Q: How does a nanobody grip a largely helical surface where small alanines and a methionine lie among charged side chains? That is the problem posed by this site on the putative damage-inducible protein DinB from Bacillales.

The target sequence is: MLSTDLLLREFTEEVKTTRRVLQCIPEEKLSWTPHPKSLSLGQLAYHVAVIPGELAMFLSELTREVPSVPFPEATSLSELLSALDRSEATATAQLSAWGEDDLMAEWKMVQGDQTIIAVPRIVMMRSILFNHWYHHRGQILVYLRLLDVPVPAVYGSSADENPF

The starting nanobody is: QVQLQESGGGLVQPGGSLRLSCAASGRIFSNSVISWFRQAPGKEREFVATALWSKDVTFYADSVQGRFTVSRDNAKNTVYLQMNSLKPEDTAVYYCAIEQPYKTITPGHYWGQGTQVTVSS

Predicted complex (target, then binder):
Amino acid sequence: MLSTDLLLREFTEEVKTTRRVLQCIPEEKLSWTPHPKSLSLGQLAYHVAVIPGELAMFLSELTREVPSVPFPEATSLSELLSALDRSEATATAQLSAWGEDDLMAEWKMVQGDQTIIAVPRIVMMRSILFNHWYHHRGQILVYLRLLDVPVPAVYGSSADENPF
Amino acid sequence: QVQLQESGGGLVQPGGSLRLSCAASGRIFSNSVISWFRQAPGKEREFVATALWSKDVTFYADSVQGRFTVSRDNAKNTVYLQMNSLKPEDTAVYYCAIEQPYKTITPGHYWGQGTQVTVSS
Repeated sequence: MLSTDLLLREFTEEVKTTRRVLQCIPEEKLSWTPHPKSLSLGQLAYHVAVIPGELAMFLSELTREVPSVPFPEATSLSELLSALDRSEATATAQLSAWGEDDLMAEWKMVQGDQTIIAVPRIVMMRSILFNHWYHHRGQILVYLRLLDVPVPAVYGSSADENPF
Repeated sequence: QVQLQESGGGLVQPGGSLRLSCAASGRIFSNSVISWFRQAPGKEREFVATALWSKDVTFYADSVQGRFTVSRDNAKNTVYLQMNSLKPEDTAVYYCAIEQPYKTITPGHYWGQGTQVTVSS
């Protein structure tokens, strides 16, 4: 019973949760930021939308050069949901393709001839894809609270929503 | 740069079949992901199916599982969606899309213009 099946099942459920969170975003506040050093709501939300697809594809090659990581700002809810759709399709395809040997294969990030990271692919998938995704999704909930938007329940009740 | 053109849509009776084609021009990388989406009038676009370009790996939305099949002809740079046992709720514009590696972390993404499928009694 392969960990890939469990990862795909985890992803399938978590993308539904992510879609619910993105749908709560007030479109007129996408340029708002809680601090000059912080991402805007539109940048953060777009990042959350694309993490699965971007990182699944990034990890699909066993060696990658250190990438440029832009933070484009979404300007509409339609743009966010469209990005999540593409991200879901890409991540689903890549996760469906990996068996145990693929997960345990050494993955490398390099800069020129220098190896920066060399770990099993599963280590990167857990850290920069799944944990990273949930980390930033949690930040969206704080942004919503600061903007006086009702906060959806994620992994349990919020002050605004009881999922039970 | 990749350009996509869907074809094969049309009017069909419930229970019928259609085969959609998505012809790609330009270079498709081995780890590219090809997907089918659809959008019914007044509804949001929804996922239908996804496949890897270089491997025989496919995944389907629950609503089409067992009825739709993705295949590809790499020599023709073409992806197919075989749609069997069509239902009125399958009526939509069908789009193919490709996501593929790029020099930034953001993949290149390309969409076709869509092809209409109408399932009508």

A: It has to cover nonpolar patches while leaving the charges either water or partners. Every structure and effect on binding here is computed, not measured, and reflects how a predictive model judges the interface. Numbering runs sequentially along each chain, with no antibody scheme, and the template is the best design so far.

Q: The binder's Thr106, in CDR3, hydrogen-bonds to target Glu54. What is the verdict on p.Thr106Asn?

A: Very unfavourable; predicted binding drops sharply. No reliable pose emerges. Perhaps threonine's compact, branched shape suits this loop position.

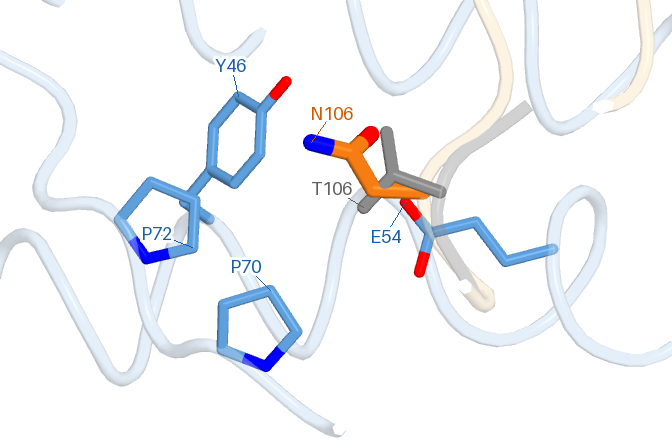
The p.Thr106Asn site, with the old side chain gray, the new one orange, and target Tyr46, Glu54, Pro70 and Pro72 blue. Here and below, any dashes link polar atoms that lie close in one sampled model; the text goes by what most predictions agree on, which may be fewer bonds.

Q: In CDR3, Glu99 forms a salt bridge with target Arg86, while Ile105 lies against target Glu54, Phe58, Pro67 and Val69 and pairs backbones with Ser68. Is binding worse or better with p.Glu99Leu + p.Ile105Leu?

A: Far worse in the prediction, with no dependable placement. Leucine cannot form that salt bridge and branches differently from isoleucine, so either mutation could be responsible.

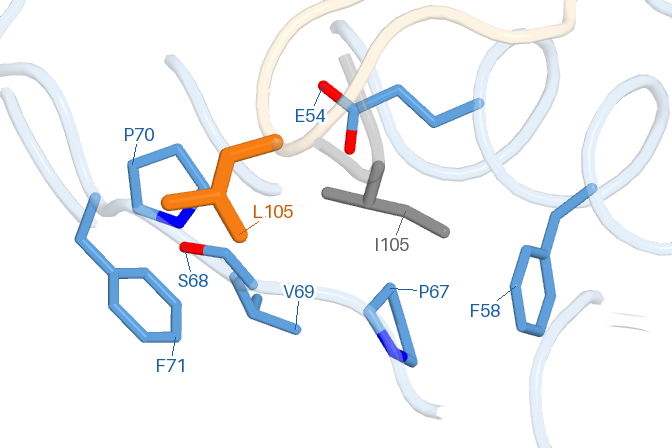
The p.Ile105Leu change laid onto the template's pose, near target Glu54, Phe58, Pro67 and Val69.

Q: CDR3's Pro107 rests on target Glu54 and Met57. Would p.Pro107His bind better or worse than the template?

A: Much worse, as modelled. Histidine keeps both neighbours and hydrogen-bonds to the backbone of target Gly53, while binder Asn31 loses its backbone bond to target Gln94. Accommodating a polar ring may cost more than the new bond repays.

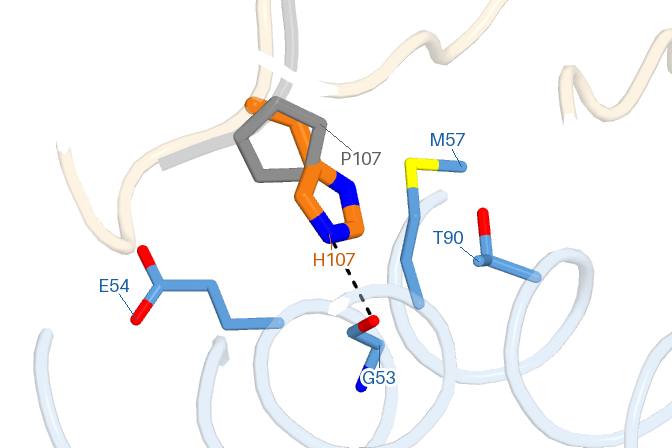
The p.Pro107His change beside target Gly53, Glu54 and Met57.

Q: In what direction would p.Glu99Arg + p.Pro107Ser move binding, given those same contacts with target Arg86, Glu54 and Met57?

A: Steeply downward, by prediction, and the pose is uncertain. Arginine would plausibly repel target Arg86, and serine offers little nonpolar surface, but their effects cannot be separated.

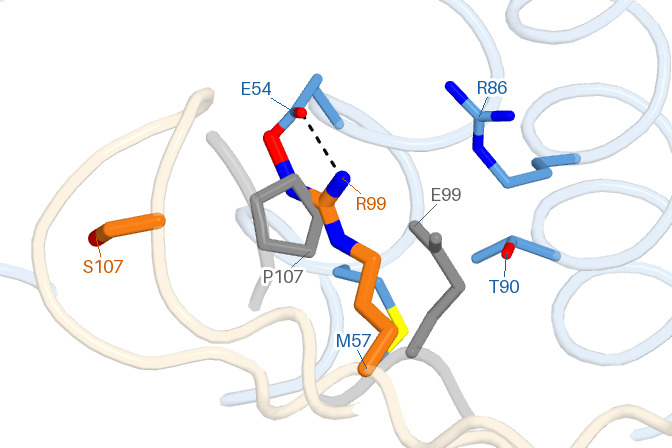
The p.Glu99Arg + p.Pro107Ser changes with target Glu54, Met57, Arg86 and Thr90.

Q: CDR1's Val33 touches target Thr90, Ala93 and Gln94. In CDR3, Ile105 meets the patch around target Phe58, and His109 leans on target Arg86. How do you judge p.Val33Pro + p.Ile105Phe + p.His109Ile?

A: Unfavourably; expected binding falls a long way, without a convincing pose. Proline might distort CDR1, or phenylalanine might crowd its patch.

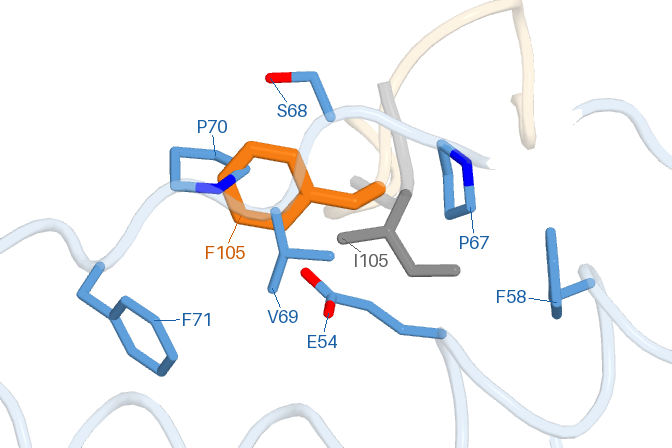
The p.Ile105Phe change overlaid on the template's pose, among target Glu54, Phe58, Pro67 and Val69.

Q: CDR2's Thr50 sits against target Ala89 and Ala93, hydrogen-bonding to the Ala89 backbone. Binder Thr106 bonds to target Glu54. Is binding worse or better with p.Thr50Gln + p.Thr106Arg?

A: It is predicted to be far worse. The model finds no trustworthy arrangement, possibly because long side chains fit poorly where the threonines sit.

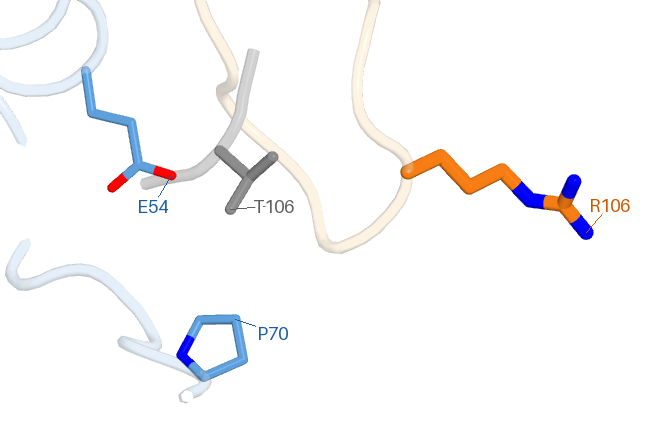
The p.Thr106Arg change on the template's pose, near target Glu54 and Pro70.

Q: CDR2's Leu52, like Thr50, touches target Ala93. How would p.Thr50Lys + p.Leu52Ser compare with the template?

A: Computed binding is much weaker, and the placement is unresolved. Lysine may push a long, charged chain against the target's alanines, while serine gives up nonpolar surface.

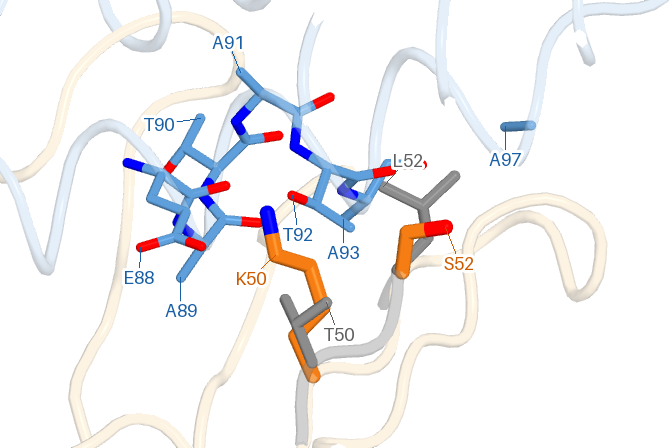
The p.Thr50Lys + p.Leu52Ser changes on the template's pose, along target Ala89, Ala93 and Ala97.

Q: With binder Leu52 on target Ala93, and binder Pro107 on target Glu54 and Met57, which way does p.Leu52Pro + p.Pro107Leu move binding?

A: Upward in the prediction, so this mutant becomes the template. Pro52 keeps the Ala93 contact, and Leu107 adds target Gly53. Binder Asn31 gains a hydrogen bond to target Glu61, while binder Thr106 loses its bond to target Glu54, which therefore seems dispensable. Leucine may cover the helix better, or proline may steady CDR2.

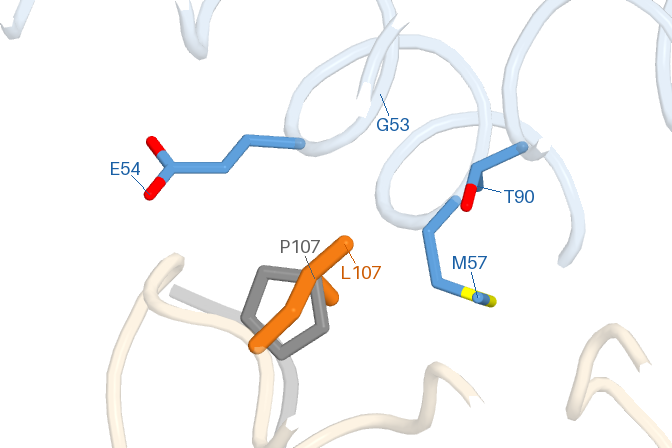
The p.Pro107Leu change beside target Gly53, Glu54 and Met57.

Q: Binder Leu107 now covers target Gly53, Glu54 and Met57. What is your verdict on p.Leu107Met?

A: Unfavourable; modelled binding goes down. Methionine also reaches target Thr90, but binder Asn31 loses its bond to target Glu61, among other shifts. A flexible chain may fit less snugly than branched leucine.

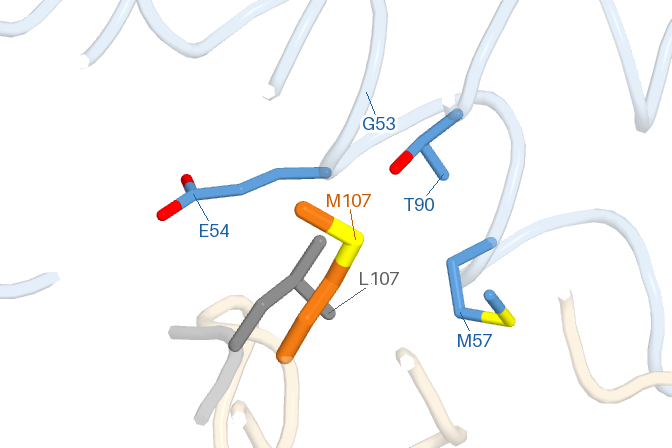
The p.Leu107Met change with target Gly53, Glu54, Met57 and Thr90.

Q: CDR3's Thr104 touches Ser68 in a target loop and hydrogen-bonds to its backbone. Is binding worse or better with p.Thr104Ser?

A: Better, as computed, and the mutation joins the template. Serine keeps that bond and adds one from its own backbone to target Arg64. Dropping the methyl group may let the loop settle closer.

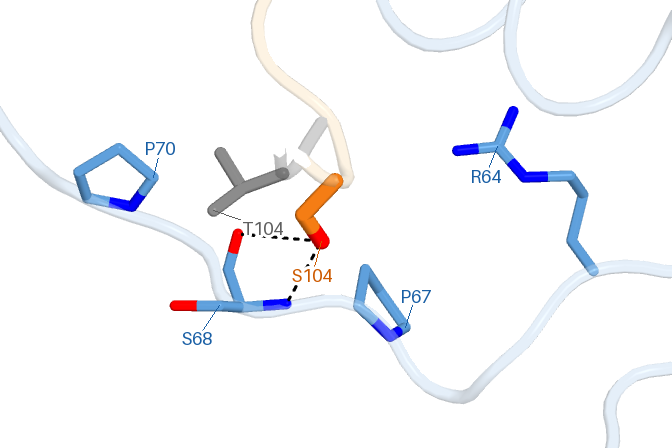
The p.Thr104Ser change near target Arg64, Pro67 and Ser68.

Q: In CDR2, Thr50 now contacts target Ala89, Thr92 and Ala93, and Phe59 contacts target Leu8 and Thr92. Would p.Thr50Asn + p.Phe59Pro bind better or worse than the template?

A: Far worse, the model predicts. Asn50 retains the bond to the Ala89 backbone but nestles only against Ala93, and Pro59 loses Leu8. Thinner nonpolar coverage is a likely cause.

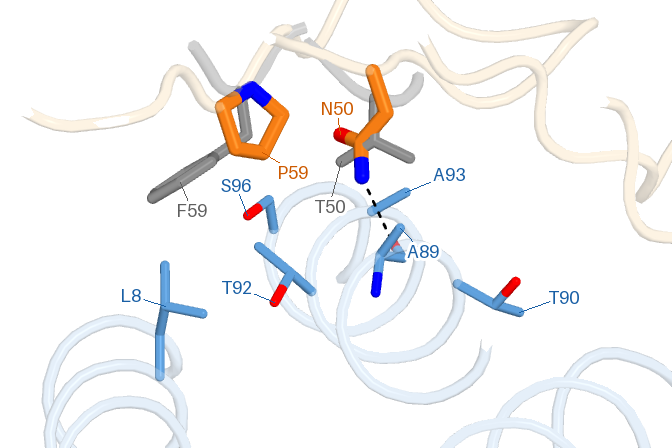
The p.Thr50Asn + p.Phe59Pro changes with target Leu8, Ala89, Thr92 and Ala93.

Q: CDR1's Asn31 touches target Met57 and hydrogen-bonds to Ser60 and Glu61. In what direction, if any, would p.Asn31Ser move binding?

A: Predicted binding stays about level, so the template is unchanged. Serine bonds to and rests against target Glu61, which may offset the lost contacts.

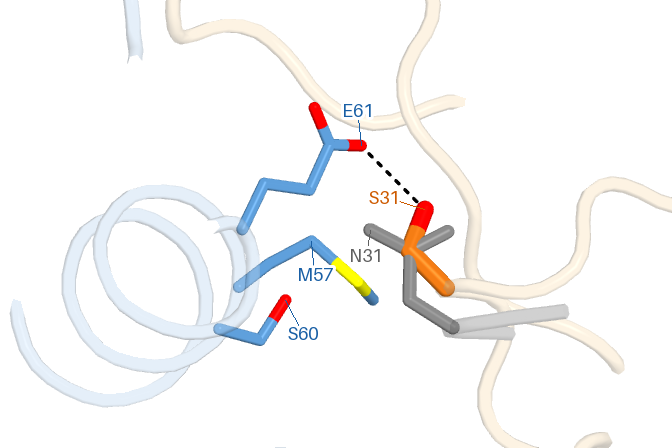
The p.Asn31Ser change beside target Met57, Ser60 and Glu61.

Q: Binder Asn31 thus keeps those partners. Its neighbour Ser32 only grazes target Met57, as CDR2's Ala51 does target Ala93. What is the verdict on p.Asn31Ser + p.Ser32Ala + p.Ala51Trp?

A: Favourable; computed binding rises, and all three enter the template. Ser31 bonds to target Glu61, Ala32 and Trp51 remain marginal contacts, and the binder's framework Phe47 gains target Glu88 and Thr92. Since p.Asn31Ser alone is neutral, the gain probably involves at least one of the others, though their own contacts do not explain it.

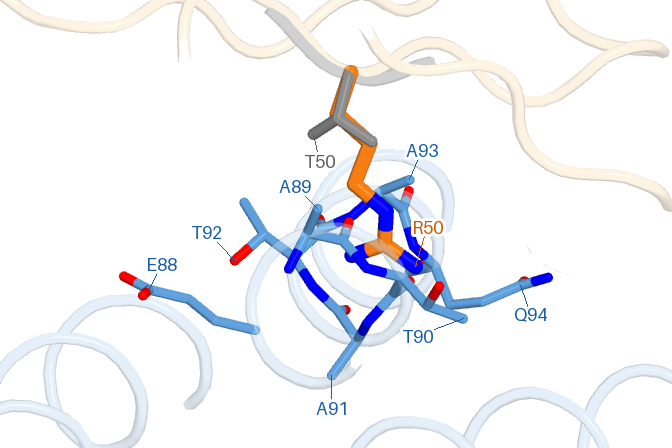
The p.Thr50Arg change on the template's pose, along target Ala89, Thr92 and Ala93.

Q: Step back to the template just before those three mutations enter. There, binder Thr50 bonds to the target's Ala89 backbone, binder Ser104 to target Arg64 and Ser68, and binder His109 to target Arg86. Is binding worse or better with the preceding mutant, p.Thr50Arg + p.Ser104Met + p.His109Tyr?

A: Far worse by prediction, with no credible pose. All three side chains grow, so crowding is plausible. That mutant is dropped, and the one carrying p.Asn31Ser + p.Ser32Ala + p.Ala51Trp follows it as the template.

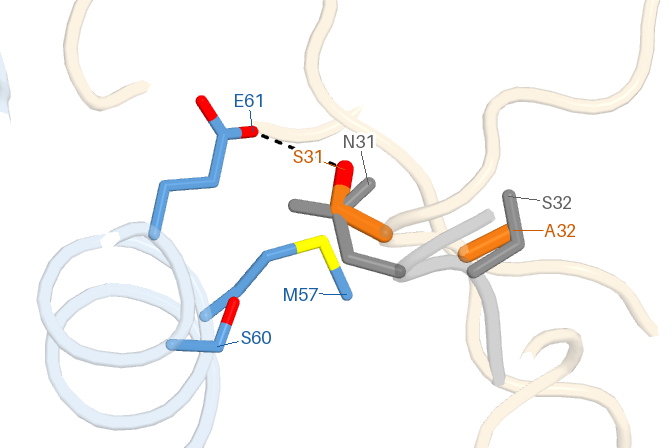
The p.Asn31Ser + p.Ser32Ala changes beside target Met57, Ser60 and Glu61.

Q: On that new template, binder Thr50 still meets target Ala89, Thr92 and Ala93. Would p.Thr50Glu bind better or worse?

A: Much worse, as modelled, with no settled placement. This isolates position 50 and suggests that a longer, charged side chain cannot replace threonine against the alanine-rich helix.

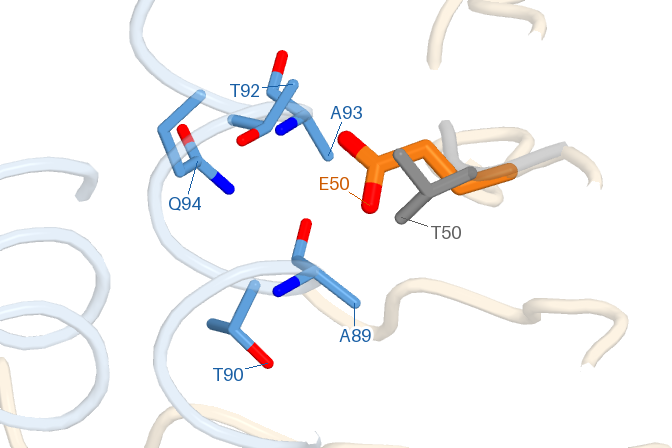
The p.Thr50Glu change on the template's pose, by target Ala89, Thr92 and Ala93.

Q: Binder Ser104 bonds to target Arg64 and Ser68, Thr106 just brushes target Glu54 and Pro70, and Leu107 covers target Glu54 and Met57. Which way does p.Ser104Tyr + p.Thr106Met + p.Leu107Tyr move binding?

A: Sharply downward, in the prediction. Tyr104 finds no stable partner, although Met106 reaches target Glu54, Leu55 and Phe58, and Tyr107 keeps leucine's neighbours. The added packing may not repay the lost hydrogen bonds.

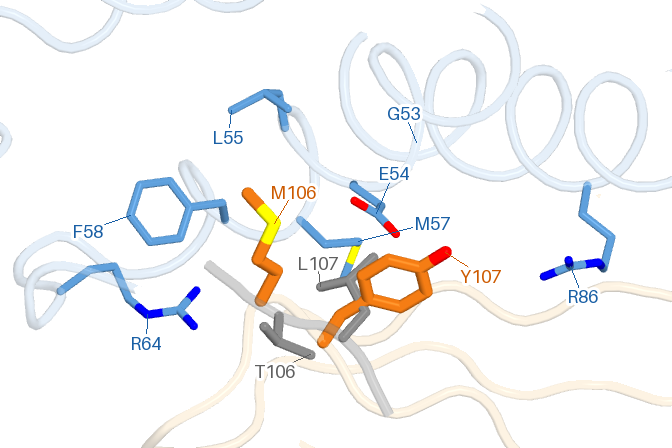
The p.Thr106Met + p.Leu107Tyr changes, with the old binder laid onto the new pose, near target Glu54, Leu55, Met57 and Phe58.

Q: With binder Thr50 bonded to the target's Ala89 backbone, and Thr106 skimming target Glu54 and Pro70, how do you judge p.Thr50Met + p.Thr106Lys?

A: Very unfavourably; expected binding falls steeply. Lys106 forms a salt bridge with target Glu54 and bonds to the Pro70 backbone. Met50 keeps threonine's packing but loses its hydrogen bond, and binder Phe37 leaves target Asp85 and Ala89. The longer chains may unseat the framework.

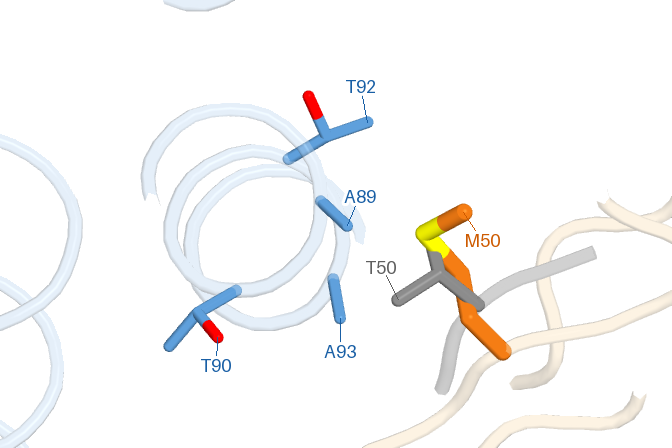
The p.Thr50Met change against target Ala89, Thr92 and Ala93.

Q: Which design comes out best?

A: The one carrying p.Asn31Ser + p.Ser32Ala + p.Ala51Trp + p.Leu52Pro + p.Thr104Ser + p.Pro107Leu. It is predicted to bind far better than the start, with a confidently modelled interface.

Its sequence is: QVQLQESGGGLVQPGGSLRLSCAASGRIFSSAVISWFRQAPGKEREFVATWPWSKDVTFYADSVQGRFTVSRDNAKNTVYLQMNSLKPEDTAVYYCAIEQPYKSITLGHYWGQGTQVTVSS

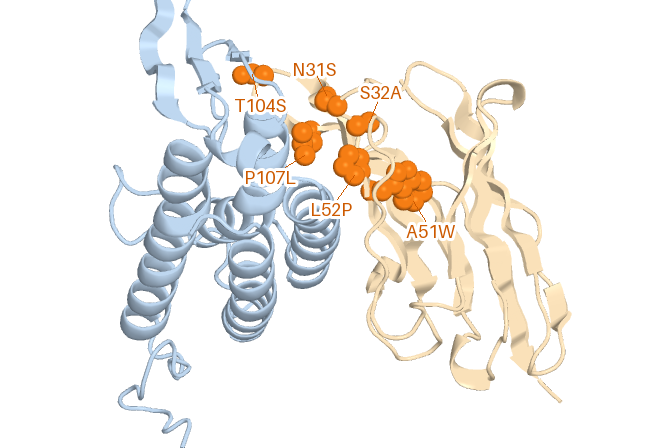
The final complex, with the target pale blue, the binder pale orange, and side chains that differ from the start as orange spheres.

Q: What does this target want from a binder?

A: The predictions favour close nonpolar coverage of the target helix around Ala89 and Ala93, supplied by binder Val33, Phe37, Phe47, Pro52, Val57 and Phe59. Among them, compact Thr50 both packs and bonds to the target backbone.

In CDR3, they favour branched hydrophobic Ile105 and Leu107 against target Phe58 and Met57 respectively, and small Ser104 bonding to target Arg64 and Ser68. Binder Glu99 pairs with target Arg86, and a small polar residue at binder position 31 meets target Glu61. The preferences at 99 and 105 are less certain, since those positions change only in combinations.

The predictions disfavour lengthening binder Thr50 or Thr106, or putting histidine or methionine at 107. An added hydrogen bond or salt bridge does not by itself improve predicted binding; the side chain carrying it apparently has to fit as well.